Engineer: The binder covers a sheet surface on small ribosomal subunit protein bS6 from the PVC group, where exposed hydrophobic side chains lie among charged ones.

The target sequence is: MNKYEALIIFREDLKDTDWETAVAAVESEIQRLDGSVSSTTRLGKREFARPLQKQLSGHYGLMAFELAGDKVAPLLARLKLDERVFRVQVVTAPPVPSAPLAPKQEMAKVEEEEEEDDGVSE

The starting minibinder, 67 residues long, is: SDRARRIIRVLSNVYEKYKDSMSDNAKSYLLSLIKLLKEDGNDGVIQGVDDPDEIEQLMLVLLETYQ

How do they meet?

Analyst: The binder's third helix lies across target L7, Y60, L62 and V91, its second helix rests against target P94, and the loop between them pairs its backbone with target V90 and T92. All structures and binding effects here are computed, with no experimental test.

Engineer: The starting design is our reference. The first round is L33→A/Y66→D. Binder L33 rests on target V91 and P94, and Y66 hydrogen-bonds to target E5. Would adopting this variant improve our design?

Analyst: No, it is a predicted setback. A33 loses steady contact, D66 puts a negative charge beside target E5, and the binder shifts. Lost packing and charge repulsion could both contribute.

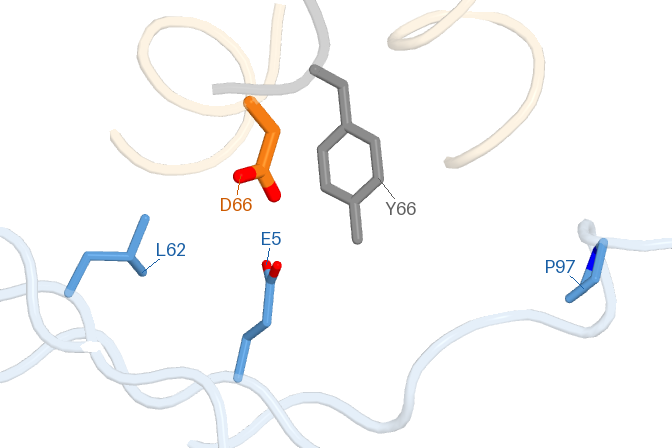
Binder Y66→D near target E5, L62 and P97, with the old side chain gray, the new one orange and target residues blue. The close-ups each come from a single predicted structure, whose polar contacts are dashed; only those that persist from model to model count as bonds in the text.

Engineer: Next is S28→E/T65→I. Binder S28 has no stable contact, while T65 touches target L62. Gain, loss or no change?

Analyst: No predicted change. E28 stays out of contact. I65 reaches target L43 as well as L62, but binder M59 leaves target V91, possibly offsetting that.

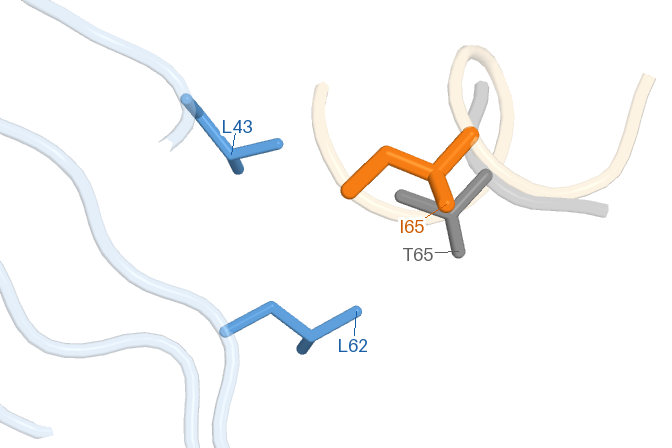
Binder T65→I with target L43 and L62.

Engineer: Binder M59 sits against target V91. Does M59→F bring stronger binding?

Analyst: No, predicted binding roughly matches the reference. The pose shifts and the ring only grazes target Q89 and V91, so its bulk seems to add little useful packing.

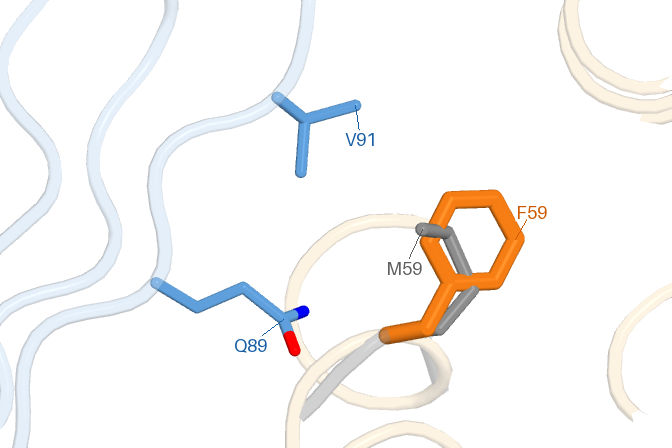
Binder M59→F with target Q89 and V91.

Engineer: Now T65→I alone, replacing the threonine that touches target L62. Does it weaken the interaction?

Analyst: No, the modelled interaction is essentially unaffected. I65 again meets target L43 and L62. Binder L62 picks up target L7, but it and M59 lose target V91, so packing appears merely redistributed.

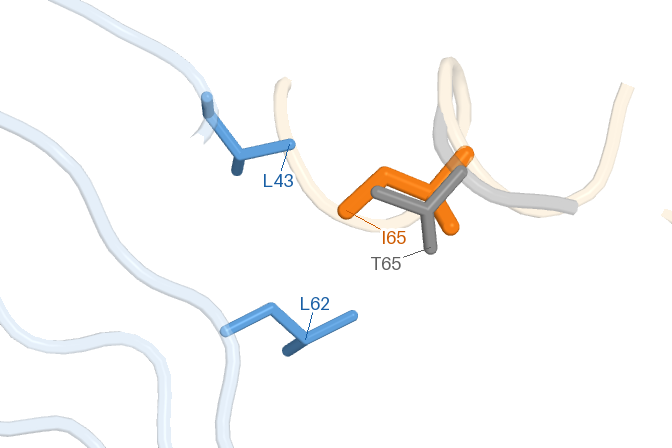
Binder T65→I with target L43 and L62.

Engineer: In Y29→D/L58→A, binder Y29 starts against target P94, and L58 against target L7, I9 and Q89. Could this cost some grip?

Analyst: Yes, the predicted grip loosens. D29 still touches P94, but A58 keeps only Q89, and the binder shifts. Uncovering the hydrophobic L7 and I9 is a plausible cause, though the aspartate may share responsibility.

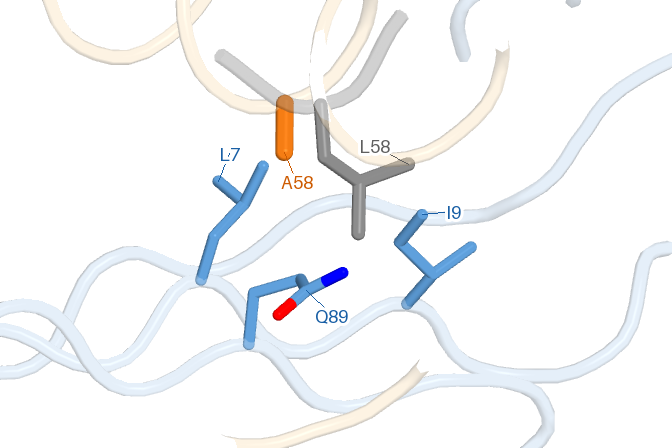
Binder L58→A with target L7, I9 and Q89.

Engineer: Take G41→E/L62→R. Binder G41, in the loop, has no steady partner, and binder L62 packs against target L62 and V91. Is complex formation favored or disfavored?

Analyst: Favored in the prediction, and this pair becomes the reference. In a shifted pose, R62 forms a salt bridge with target E5 and hydrogen-bonds to the E5 backbone and to both backbone and side chain of Q89. It also lies against target L7 and V91. Arginine's hydrocarbon stem and charged tip seem suited to this mixed patch. E41 makes no steady contact, but its contribution is not separated.

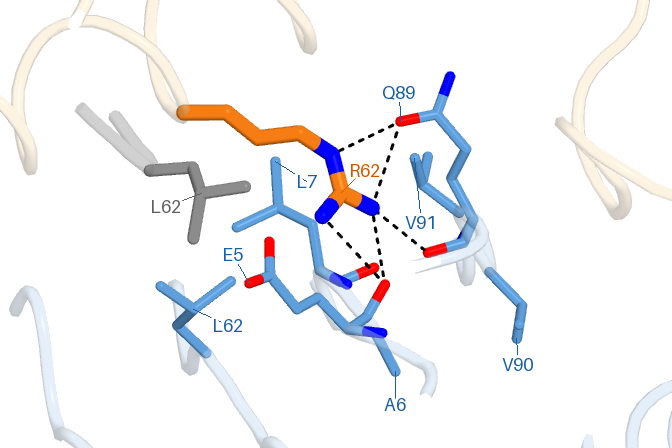
Binder L62→R with target E5, L7, Q89, V91 and neighbors.

Engineer: Binder L36, in the second helix, touches target P94. Would switching to L36→F improve matters?

Analyst: No, the models indicate a setback. F36 spreads over target T92, P94 and P95, but the binder moves and R62 loses target L7. Accommodating the ring may disturb packing elsewhere.

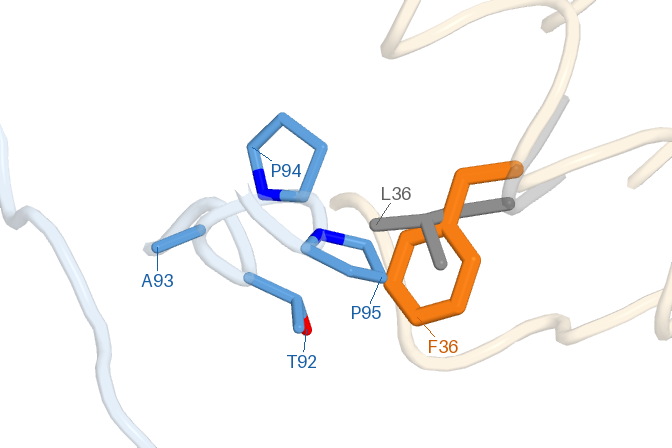
Binder L36→F with target T92, A93, P94 and P95.

Engineer: Next comes L33→I/I46→H. Binder L33 now contacts target V91, and loop residue I46 contacts target Q89 and V91. Gain, loss or no change?

Analyst: A predicted loss. I33 trades V91 for P94. H46 keeps V91 and hydrogen-bonds to Q89, while binder G44 loses a backbone hydrogen bond to target T92. The new polar contact may not repay the disturbed packing and loop, though neither edit is isolated.

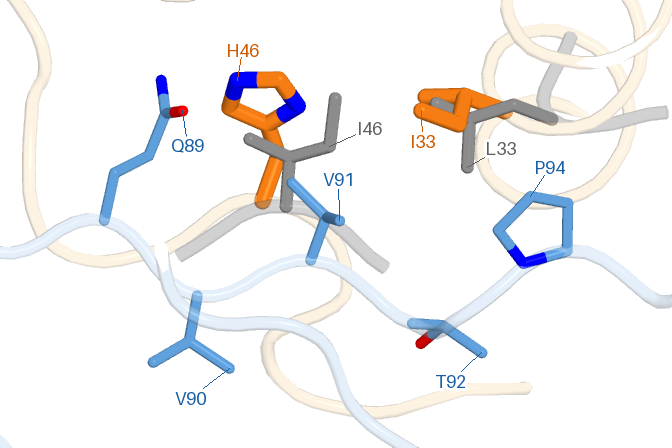
Binder I46→H and L33→I with target Q89, V90, V91, T92 and P94.

Engineer: In the current reference, binder T65 only brushes target L43 and L62. Does T65→I strengthen binding here?

Analyst: Yes, stronger binding is predicted, and I65 is carried forward. It packs against both leucines, while binder E54, Q57 and L58 gain target L56, although the salt bridge from binder D53 to target R50 goes. This edit was neutral earlier, so its value probably depends on the pose that came with G41→E/L62→R.

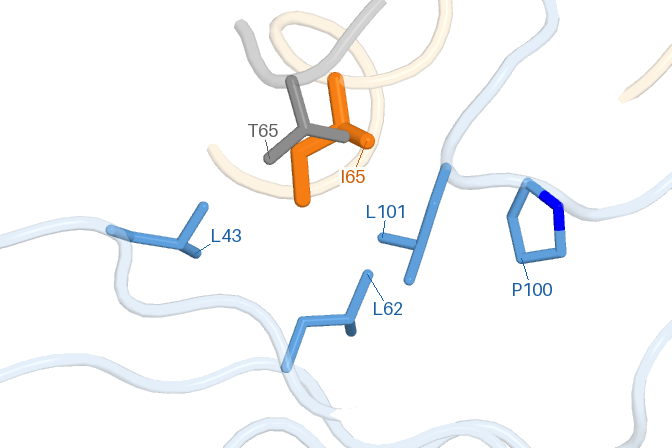
Binder T65→I with target L43, L62, P100 and L101.

Engineer: Consider L33→F/V49→L. Binder L33 lies on target V91 and P94, and loop residue V49 on target Q89. Does the pair weaken the interaction?

Analyst: Yes, the predicted interaction is far weaker. Both larger residues keep the same partners, so the contacts don't explain the drop. Crowding is one possibility.

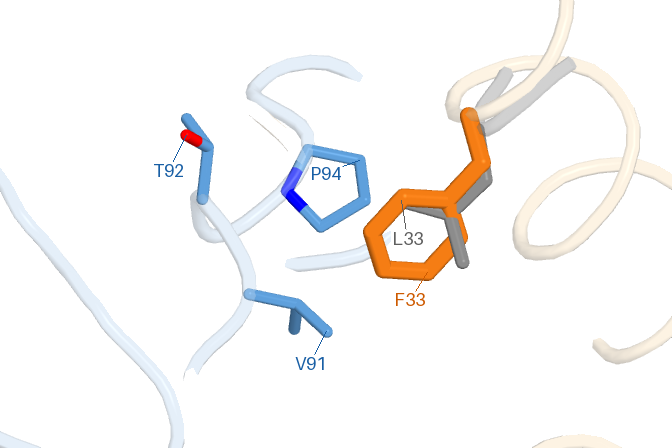
Binder L33→F with target V91, T92 and P94.

Engineer: With S28→F/L36→I, we replace binder S28, which lacks a steady contact, and L36, which touches target P94. Could the grip suffer?

Analyst: Yes, it is expected to loosen. F28 reaches target V96 and I36 retains P94, leaving no obvious explanation in the contacts. Isoleucine is less comfortable in a helix than leucine, which might matter.

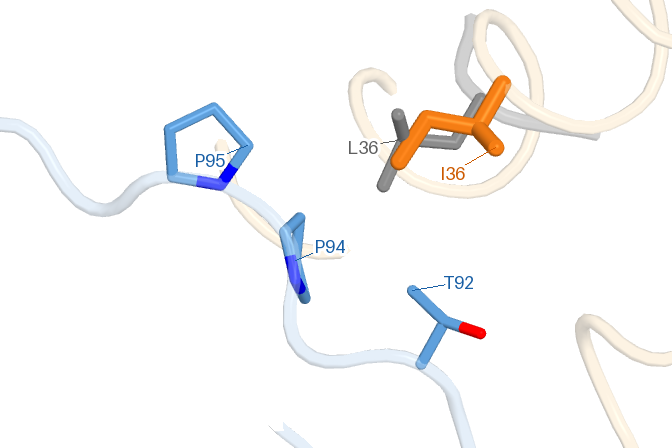
Binder L36→I with target T92, P94 and P95.

Engineer: Now L33→M/I65→F. Binder L33 contacts target V91 and P94, and I65 contacts target L43 and L62. Does this favor or disfavor the complex?

Analyst: The prediction favors it, making this the new reference. The pose shifts, M33 keeps the same partners, and F65 extends to target T41 while retaining both leucines. The ring may cover that patch more fully, and flexible methionine may adapt to the shift, but the credit belongs to the pair.

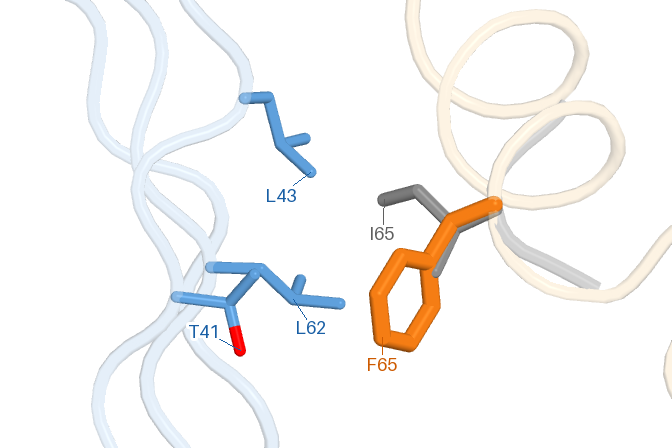
Binder I65→F with target T41, L43 and L62, the old binder laid onto the new pose.

Engineer: Binder L58 now rests on target L7, L56 and Q89. Would adopting L58→V be an improvement?

Analyst: No, it is a computed setback. V58 loses L56 and the binder shifts, with R62 giving up its hydrogen bond to the target Q89 side chain and F65 leaving target L43. As with alanine, a shorter side chain seems to support this helix less well.

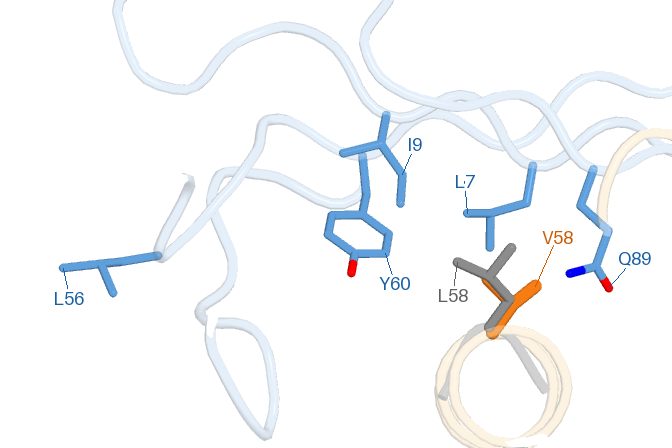
Binder L58→V with target L7, I9, L56, Y60 and Q89.

Engineer: Next is L31→K/V45→I. Binder L31 touches target M107, and V45 pairs its backbone with target T92. Gain, loss or no change?

Analyst: A loss, as modelled. I45 keeps the backbone bond and adds packing against T92, but K31 has no steady contact. The pose shifts, and binder E54 and L58 leave target L56. Lost hydrophobic contact may outweigh the addition, though either edit could be responsible.

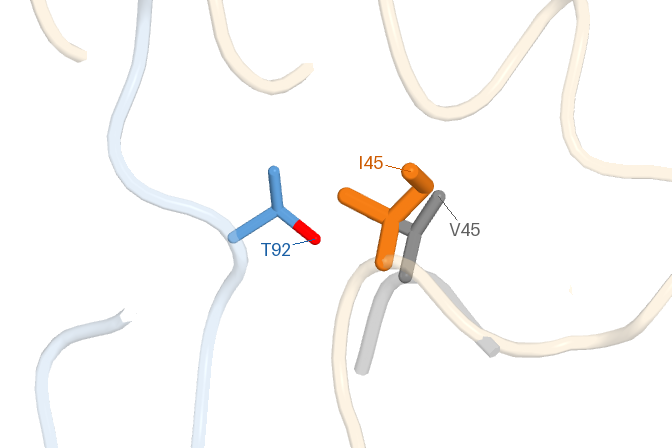
Binder V45→I with target T92.

Engineer: In L36→I/R62→N, binder L36 starts on target T92 and P94. R62 bridges to target E5, hydrogen-bonds to Q89 and packs against L7 and V91. Does stronger binding result?

Analyst: No, predicted binding weakens sharply. In the shifted pose I36 has no stable contact, and N62 only skims the target. Asparagine lacks the charge and reach for arginine's network, a likely cause, although I36 also appeared in an earlier losing pair.

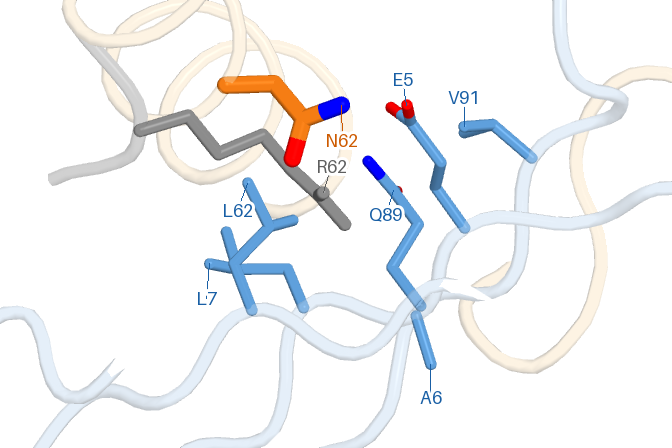
Binder R62→N with target E5, L7, Q89, V91 and neighbors.

Engineer: Binder F65 covers target T41, L43 and L62. Does F65→M weaken the interaction?

Analyst: Yes, by a large predicted margin. M65 retains only L43, and binder E54 and L58 lose target L56. This single edit shows that hydrophobicity alone is insufficient here. A broad, rigid ring probably fits the patch better than a slender, flexible chain.

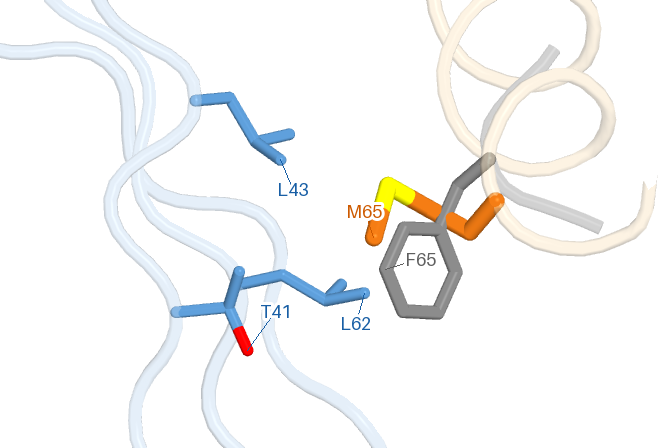
Binder F65→M with target T41, L43 and L62.

Engineer: Which design is best overall?

Analyst: The one carrying L33→M/G41→E/L62→R/T65→F. It is predicted to bind far better than the start, with a confidently modelled interface.

Its sequence is: SDRARRIIRVLSNVYEKYKDSMSDNAKSYLLSMIKLLKEDENDGVIQGVDDPDEIEQLMLVRLEFYQ

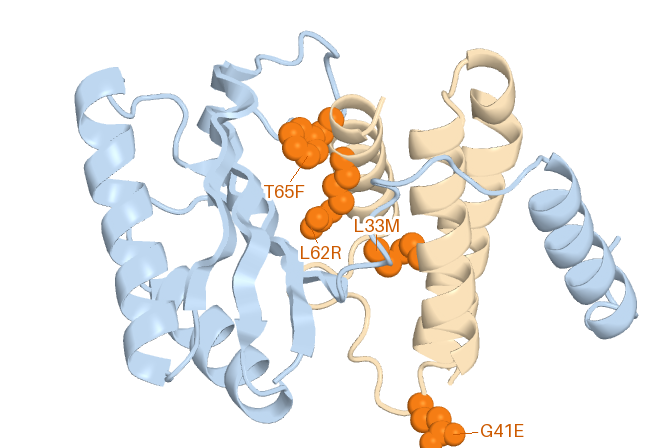
The whole final complex, with the target pale blue, the binder pale orange and side chains that differ from the start as orange spheres.

Engineer: What does this target want from a binder?

Analyst: The predictions favor a third helix that matches the sheet's mixed chemistry. At binder position 62, they favor arginine, long enough to cross target L7 and V91 and bond with E5 and Q89. At 65, they favor phenylalanine over target T41, L43 and L62, with isoleucine also useful once R62 and E41 are present. At 58, they favor leucine's reach to target L7 and L56.

Around that core, the preferred design keeps binder V45 and Q47 paired with the target's backbone, I46 and V49 against target Q89, and M33 and L36 against target P94. Binder Y29 and Y66 hydrogen-bond to target E5, while binder E54 and E64 form salt bridges with target R87 and R46, respectively.

The models argue against shortening binder position 58, placing a ring at 36, or using methionine at 65. Paired edits suggest, less firmly, avoiding a short neutral residue at 62, an acid beside target E5, and extra bulk at 33 and 49 together. Added contacts appear to help only when the rest of the interface can accommodate them.